The surface in question is a largely helical face of a bacterial terminase, with some adjoining loops. It mixes aromatic and aliphatic side chains with charged ones, and the binder modeled against it is a nanobody.

Target sequence: MKPPKYLKRPGRQLFRRIQAEYGITDAGGIALLVRAAECQDRLAAAWKIIDEEGEVTRDRYGNSRLHPAMALEKDARAGFLQAMKQLNLDVEPLKSPGRQGKKF

Starting nanobody: QVQLQESGGGLVQAGGSLRLSCAASGRTFSIFVMGWFRQAPGKEREFVAAISNSGSLTKYVDSVKGRFTISRDNSKNTVYLEMNSLKPEDTAVYYCGANLGSWPRAGQPDDYDYWGQGTQVTVSS

Residues are numbered sequentially along each chain, not by an antibody scheme. All structures and effects on binding are computed, and none has been tested experimentally. Each design makes swaps in the reference, the best binder so far, beginning with the starting nanobody.

## Design 1: P104A

Relative to the reference, P104A is predicted to bind worse. Alanine replaces a rigid proline in CDR3, but neither version settles into a reliable pose, so contacts cannot explain the loss.

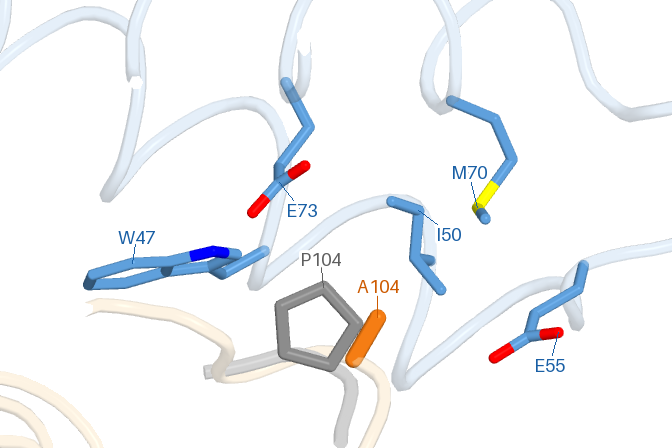
P104A near target Trp47, Ile50 and Glu73, with the old side chain gray, the new one orange and the target's residues blue. Here and below, any dashes link polar atoms that lie close in one sampled model; some don't hold up in repeat predictions, and the text doesn't count them.

## Design 2: S52F+L100W

The model says S52F+L100W weakens the interface. Large aromatics enter CDR2 and CDR3, yet the binder's placement stays uncertain, leaving no dependable contacts to interpret.

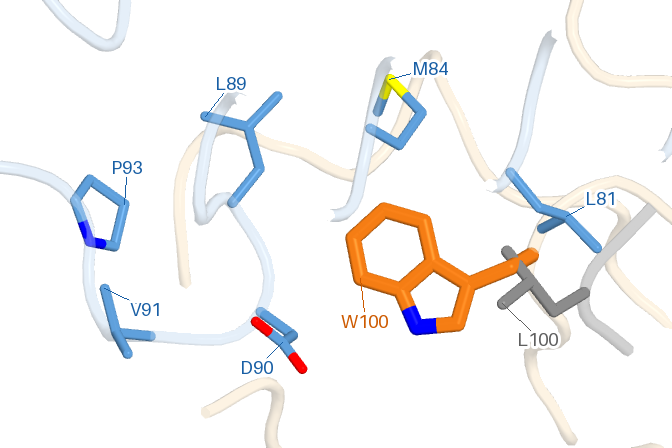
L100W near target Leu81, Met84 and Val91.

## Design 3: G101I

With G101I, predicted binding goes up sharply. The binder now adopts a well-defined pose, with CDR3 Ile101 against target Trp47, Arg77, Phe80 and Leu81. Glycine offers this mostly hydrophobic helical patch no side chain, whereas isoleucine plausibly anchors the loop there. This design becomes the reference.

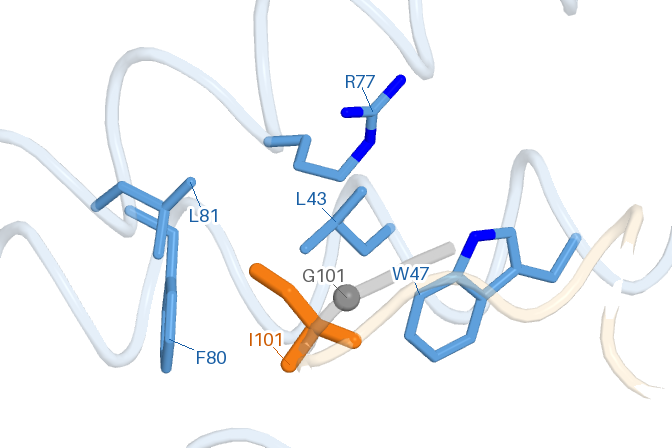
G101I among target Trp47, Arg77, Phe80 and Leu81.

## Design 4: S30F+I101G

Assessed computationally, S30F+I101G falls far short of the reference. In CDR1, Phe30 adds target Leu14 and Ile18 to serine's contact with Arg17, and binder Ile31 reaches target Met84. Gly101, however, only grazes target Arg77. Given design 3, losing isoleucine is the likely main cost.

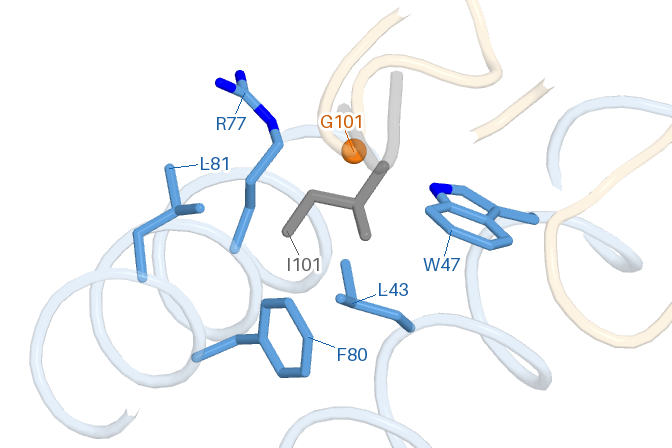
I101G beside target Trp47, Arg77, Phe80 and Leu81.

## Design 5: I101G+P104H

For I101G+P104H versus the reference, the predicted advantage lies heavily with the reference. The pose becomes uncertain without Ile101 and Pro104, the latter having rested on target Trp47, Ile50 and Glu73. Glycine could account for this alone, so histidine's effect is unresolved.

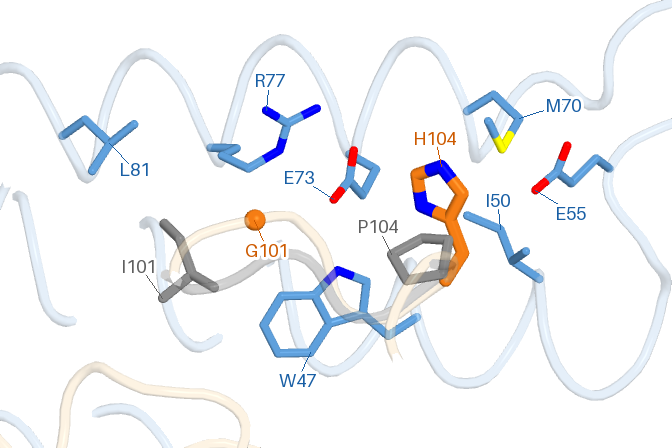
I101G+P104H laid onto the earlier pose, near target Trp47, Ile50 and Arg77.

## Design 6: G26D

G26D is predicted to be strongly unfavorable. Neither residue at this CDR1 position contacts the target consistently, although binder Asn74 loses its packing against target Arg17. The contacts do not explain so large a drop; perhaps the loop needs glycine's backbone freedom.

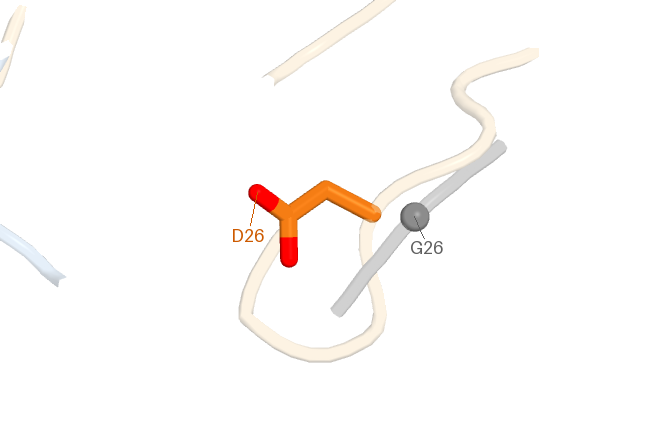
G26D, with no target residue close enough to draw.

## Design 7: S52N

Compared with the reference, S52N is expected to bind worse. Serine and asparagine both lie against target Trp47 from CDR2, so the contacts leave the decline unexplained.

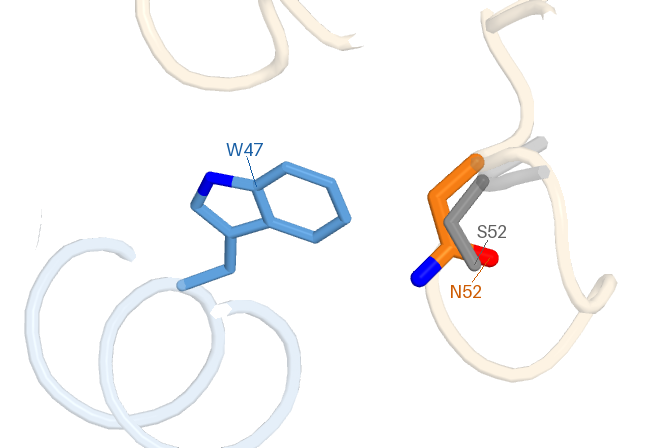
S52N beside target Trp47.

## Design 8: I31T

The model says I31T greatly weakens the interface. Ile31 in CDR1 spans target Phe80 and Val91, while threonine keeps only Phe80. A shorter, more polar side chain apparently covers this nonpolar surface poorly.

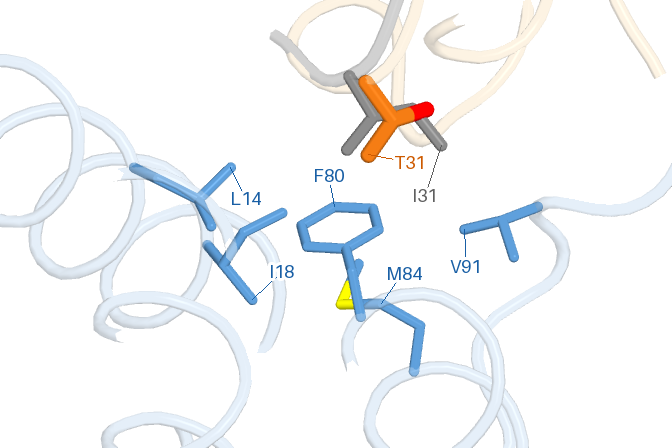
I31T near target Phe80, Met84 and Val91.

## Design 9: F32D+N53F

With F32D+N53F, expected binding goes down steeply. The binder no longer has a dependable pose. Previously, CDR1 Phe32 brushed target Val91 and CDR2 Asn53 hydrogen-bonded to target Gln40. Phenylalanine's ring cannot make that bond, and aspartate puts charge near nonpolar surface, so either swap could be responsible.

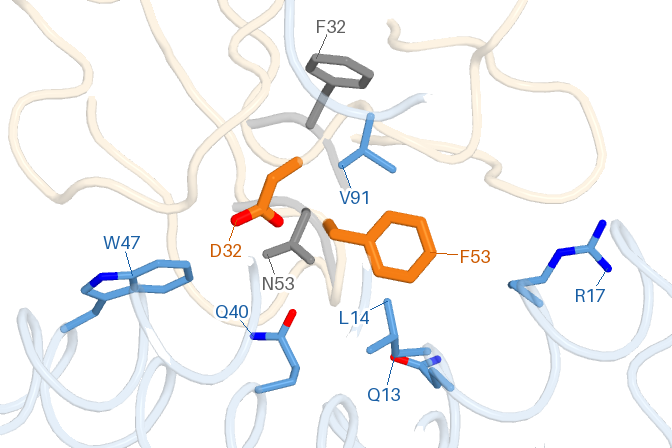
F32D+N53F laid onto the earlier pose, near target Gln40 and Val91.

## Design 10: S30F+L100T

In the modeled comparison, S30F+L100T underperforms the reference. Phe30 adds target Leu14, but in CDR3, Thr100 hardly reaches target Leu81, which leucine packed against. Binder Asp113 also leaves target Pro93. Thinner CDR3 packing may outweigh the added contact, though the swaps are not separated.

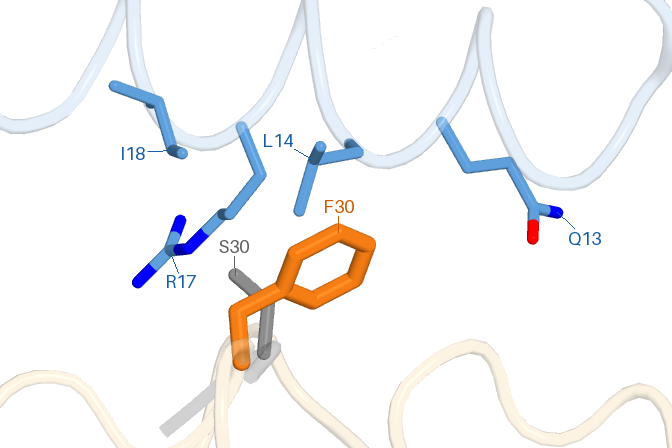
S30F near target Leu14 and Arg17.

## Design 11: S52G+D113N

Between S52G+D113N and the reference, the prediction favors the reference by a wide margin. Gly52 gives up target Trp47, Asn113 in CDR3 gives up target Pro93, and binder Ser54 slips off target Pro10. Removing a negative charge near target Arg99 may also hurt.

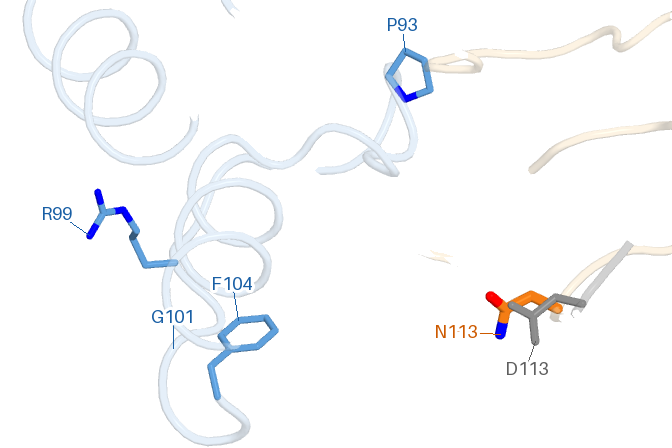
D113N near target Pro93 and Arg99.

## Design 12: I101R+P104K

I101R+P104K is computed to be highly unfavorable. No clear pose survives. Both positions had covered target Trp47 and neighboring nonpolar residues, a setting likely ill suited to two positive charges, especially beside target Arg77.

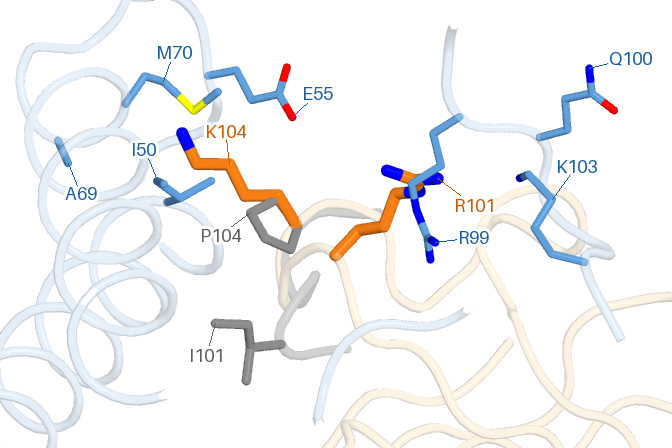
I101R+P104K laid onto the earlier pose, with target Ile50, Glu55 and Met70.

## Design 13: S56D+D110G

Relative to the reference, S56D+D110G is predicted to bind better. In CDR2, Ser56 only skimmed target Pro10 and Ala44, whereas Asp56 forms a salt bridge with target Arg9. CDR3 position 110 has no lasting contact either way. The charge pair is the visible explanation, though glycine may contribute. Both swaps enter the reference.

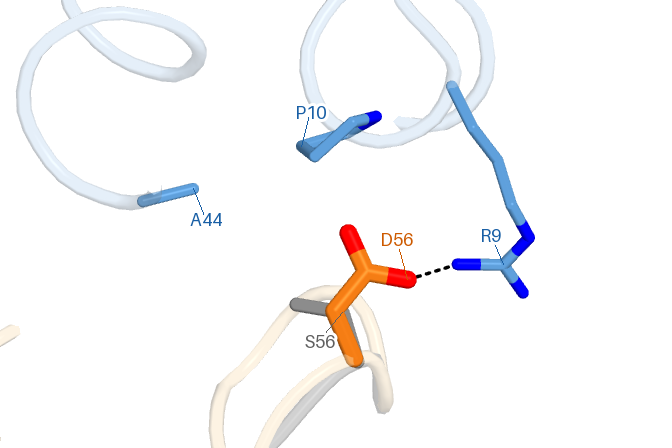
S56D near target Arg9, Pro10 and Ala44.

## Design 14: K59N

The model says K59N weakens the interface severely. Lys59 in CDR2 forms a salt bridge with target Asp51, which shorter, neutral asparagine cannot replace. Binder Ser52, Leu57 and Pro104 also lose packing on target Trp47, Lys48 and Ile50, respectively. Despite new hydrogen bonds to target Arg17 elsewhere, this side seems to loosen without the bridge.

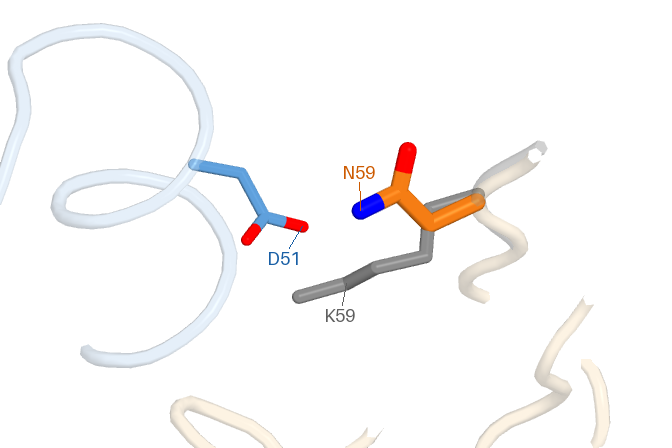
K59N opposite target Asp51.

## Design 15: I101L

With I101L, predicted binding stays about level. Both isomers pack against target Leu43, Trp47, Arg77, Phe80 and Leu81, and both make a backbone hydrogen bond to Arg77. Hydrophobic bulk appears to matter more than branching. The reference keeps isoleucine.

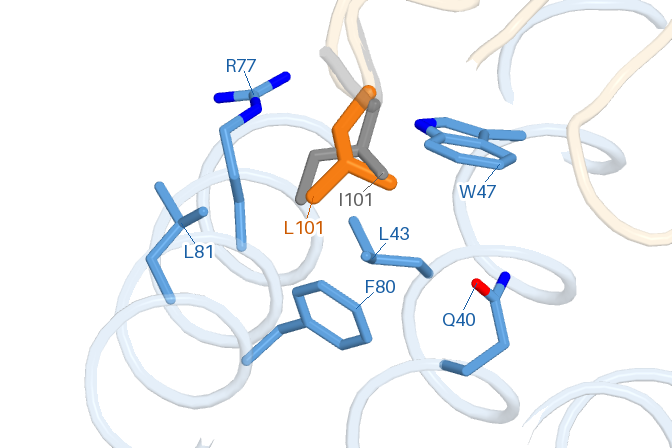
I101L among target Leu43, Trp47, Arg77, Phe80 and Leu81.

## Design 16: L100A

Assessed in the model, L100A trails the reference. Leu100 lies against target Leu81, Val91 and Glu92, while alanine retains just a glancing contact with Val91. A methyl group is probably too short to span this stretch between helix and loop.

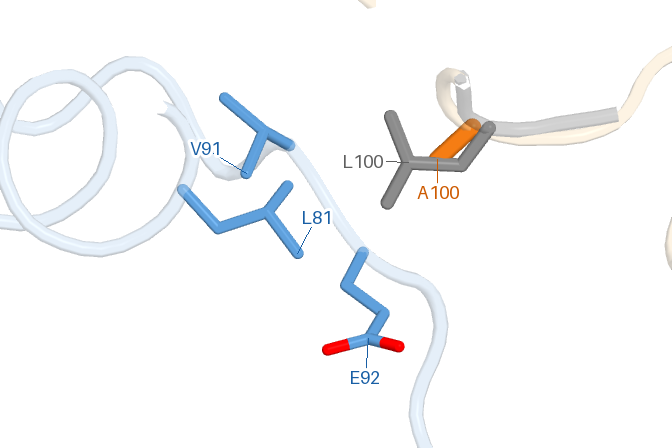
L100A near target Leu81, Val91 and Glu92.

## Design 17: N99L+P104L

For N99L+P104L versus the reference, the predicted advantage goes to the variant. Leu104 keeps proline's contacts with target Trp47, Ile50 and Glu73 and extends to Met70, a natural partner for an aliphatic chain. CDR3 position 99 has no persistent target contact before or after, but could act through loop shape, so credit remains undivided. Both swaps join the reference.

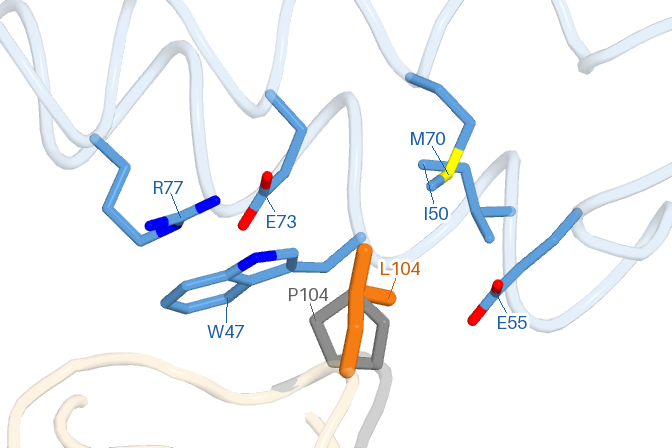
P104L among target Trp47, Ile50, Met70 and Glu73.

## Design 18: F32Y+S52N

F32Y+S52N has essentially no predicted effect. Asn52 sits more fully against target Trp47 than serine does, while Tyr32 drops the faint contact with target Val91 and binder Leu100 loses target Glu92. These shifts may cancel, though S52N alone was unfavorable in an earlier background. The reference stands.

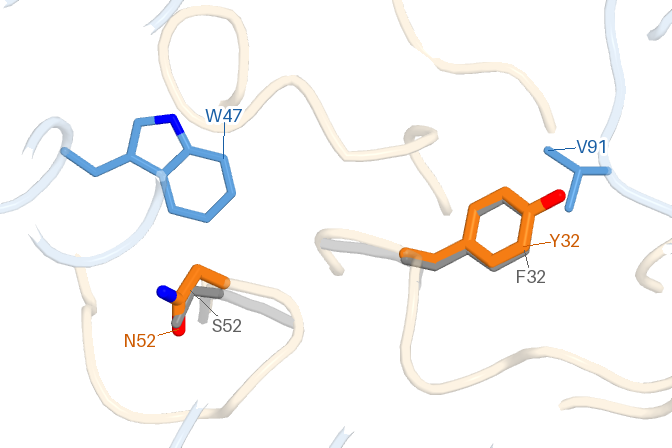
F32Y+S52N near target Trp47 and Val91.

## Design 19: N53D+L100V

Against the reference, N53D+L100V is expected to bind much worse. Asp53 retains the hydrogen bond to target Gln40, but Val100 loses target Glu92 and scarcely meets Leu81. Shortening position 100 again accompanies a loss, though the new charge at 53 may share the blame.

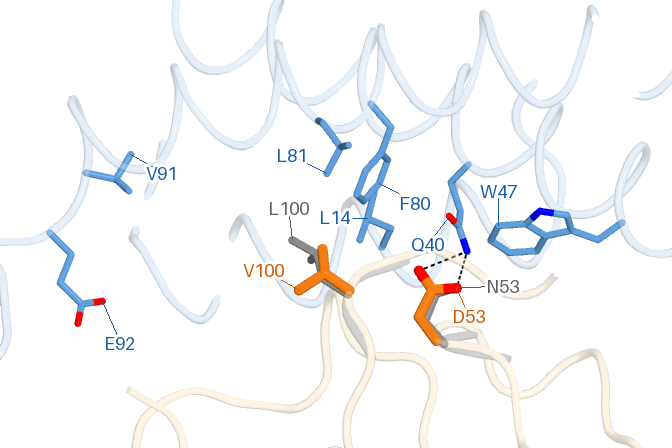
N53D+L100V near target Gln40, Leu81 and Glu92.

## What the target wants

The best binder is design 17, carrying S56D+N99L+G101I+P104L+D110G. It has a well-defined modeled interface and is predicted to bind far better than the start.

Final sequence: QVQLQESGGGLVQAGGSLRLSCAASGRTFSIFVMGWFRQAPGKEREFVAAISNSGDLTKYVDSVKGRFTISRDNSKNTVYLEMNSLKPEDTAVYYCGALLISWLRAGQPGDYDYWGQGTQVTVSS

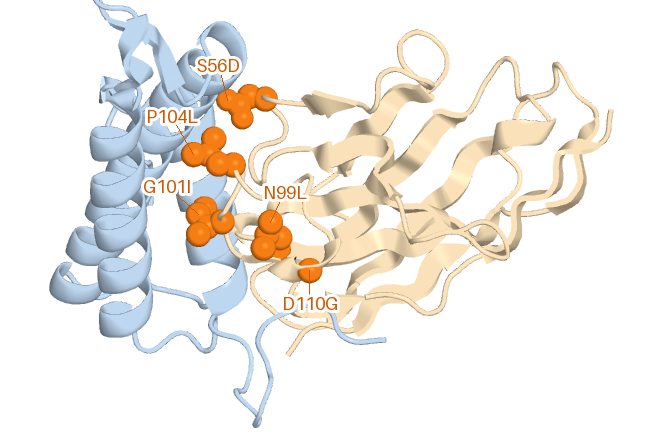
The final complex, with the target pale blue, the binder pale orange and side chains that differ from the start as orange spheres.

The predictions favor a hydrophobic CDR3 core. Binder position 101 needs isoleucine or leucine against target Leu43, Trp47, Arg77, Phe80 and Leu81. Leucine suits position 100, on target Leu81 and Glu92, and position 104, reaching target Met70. Binder Trp103, never swapped, also packs on target Trp47 and hydrogen-bonds to Asp51. From CDR1, Ile31 covers target Phe80, Met84 and Val91.

Around that core, the models favor matched polar partners: binder Lys59 with target Asp51, binder Asn53 with target Gln40, and binder Asp113 with target Arg99. Binder Asp56 arrives with a predicted gain, but its bridge to target Arg9 is not among the final model's contacts, so its role is less certain.

The predictions argue against glycine at binder position 101, shorter side chains at 31 or 100, paired positive charges at 101 and 104, and loss of the charge at 59. They also favor keeping binder Gly26, even though it makes no steady contact with the target.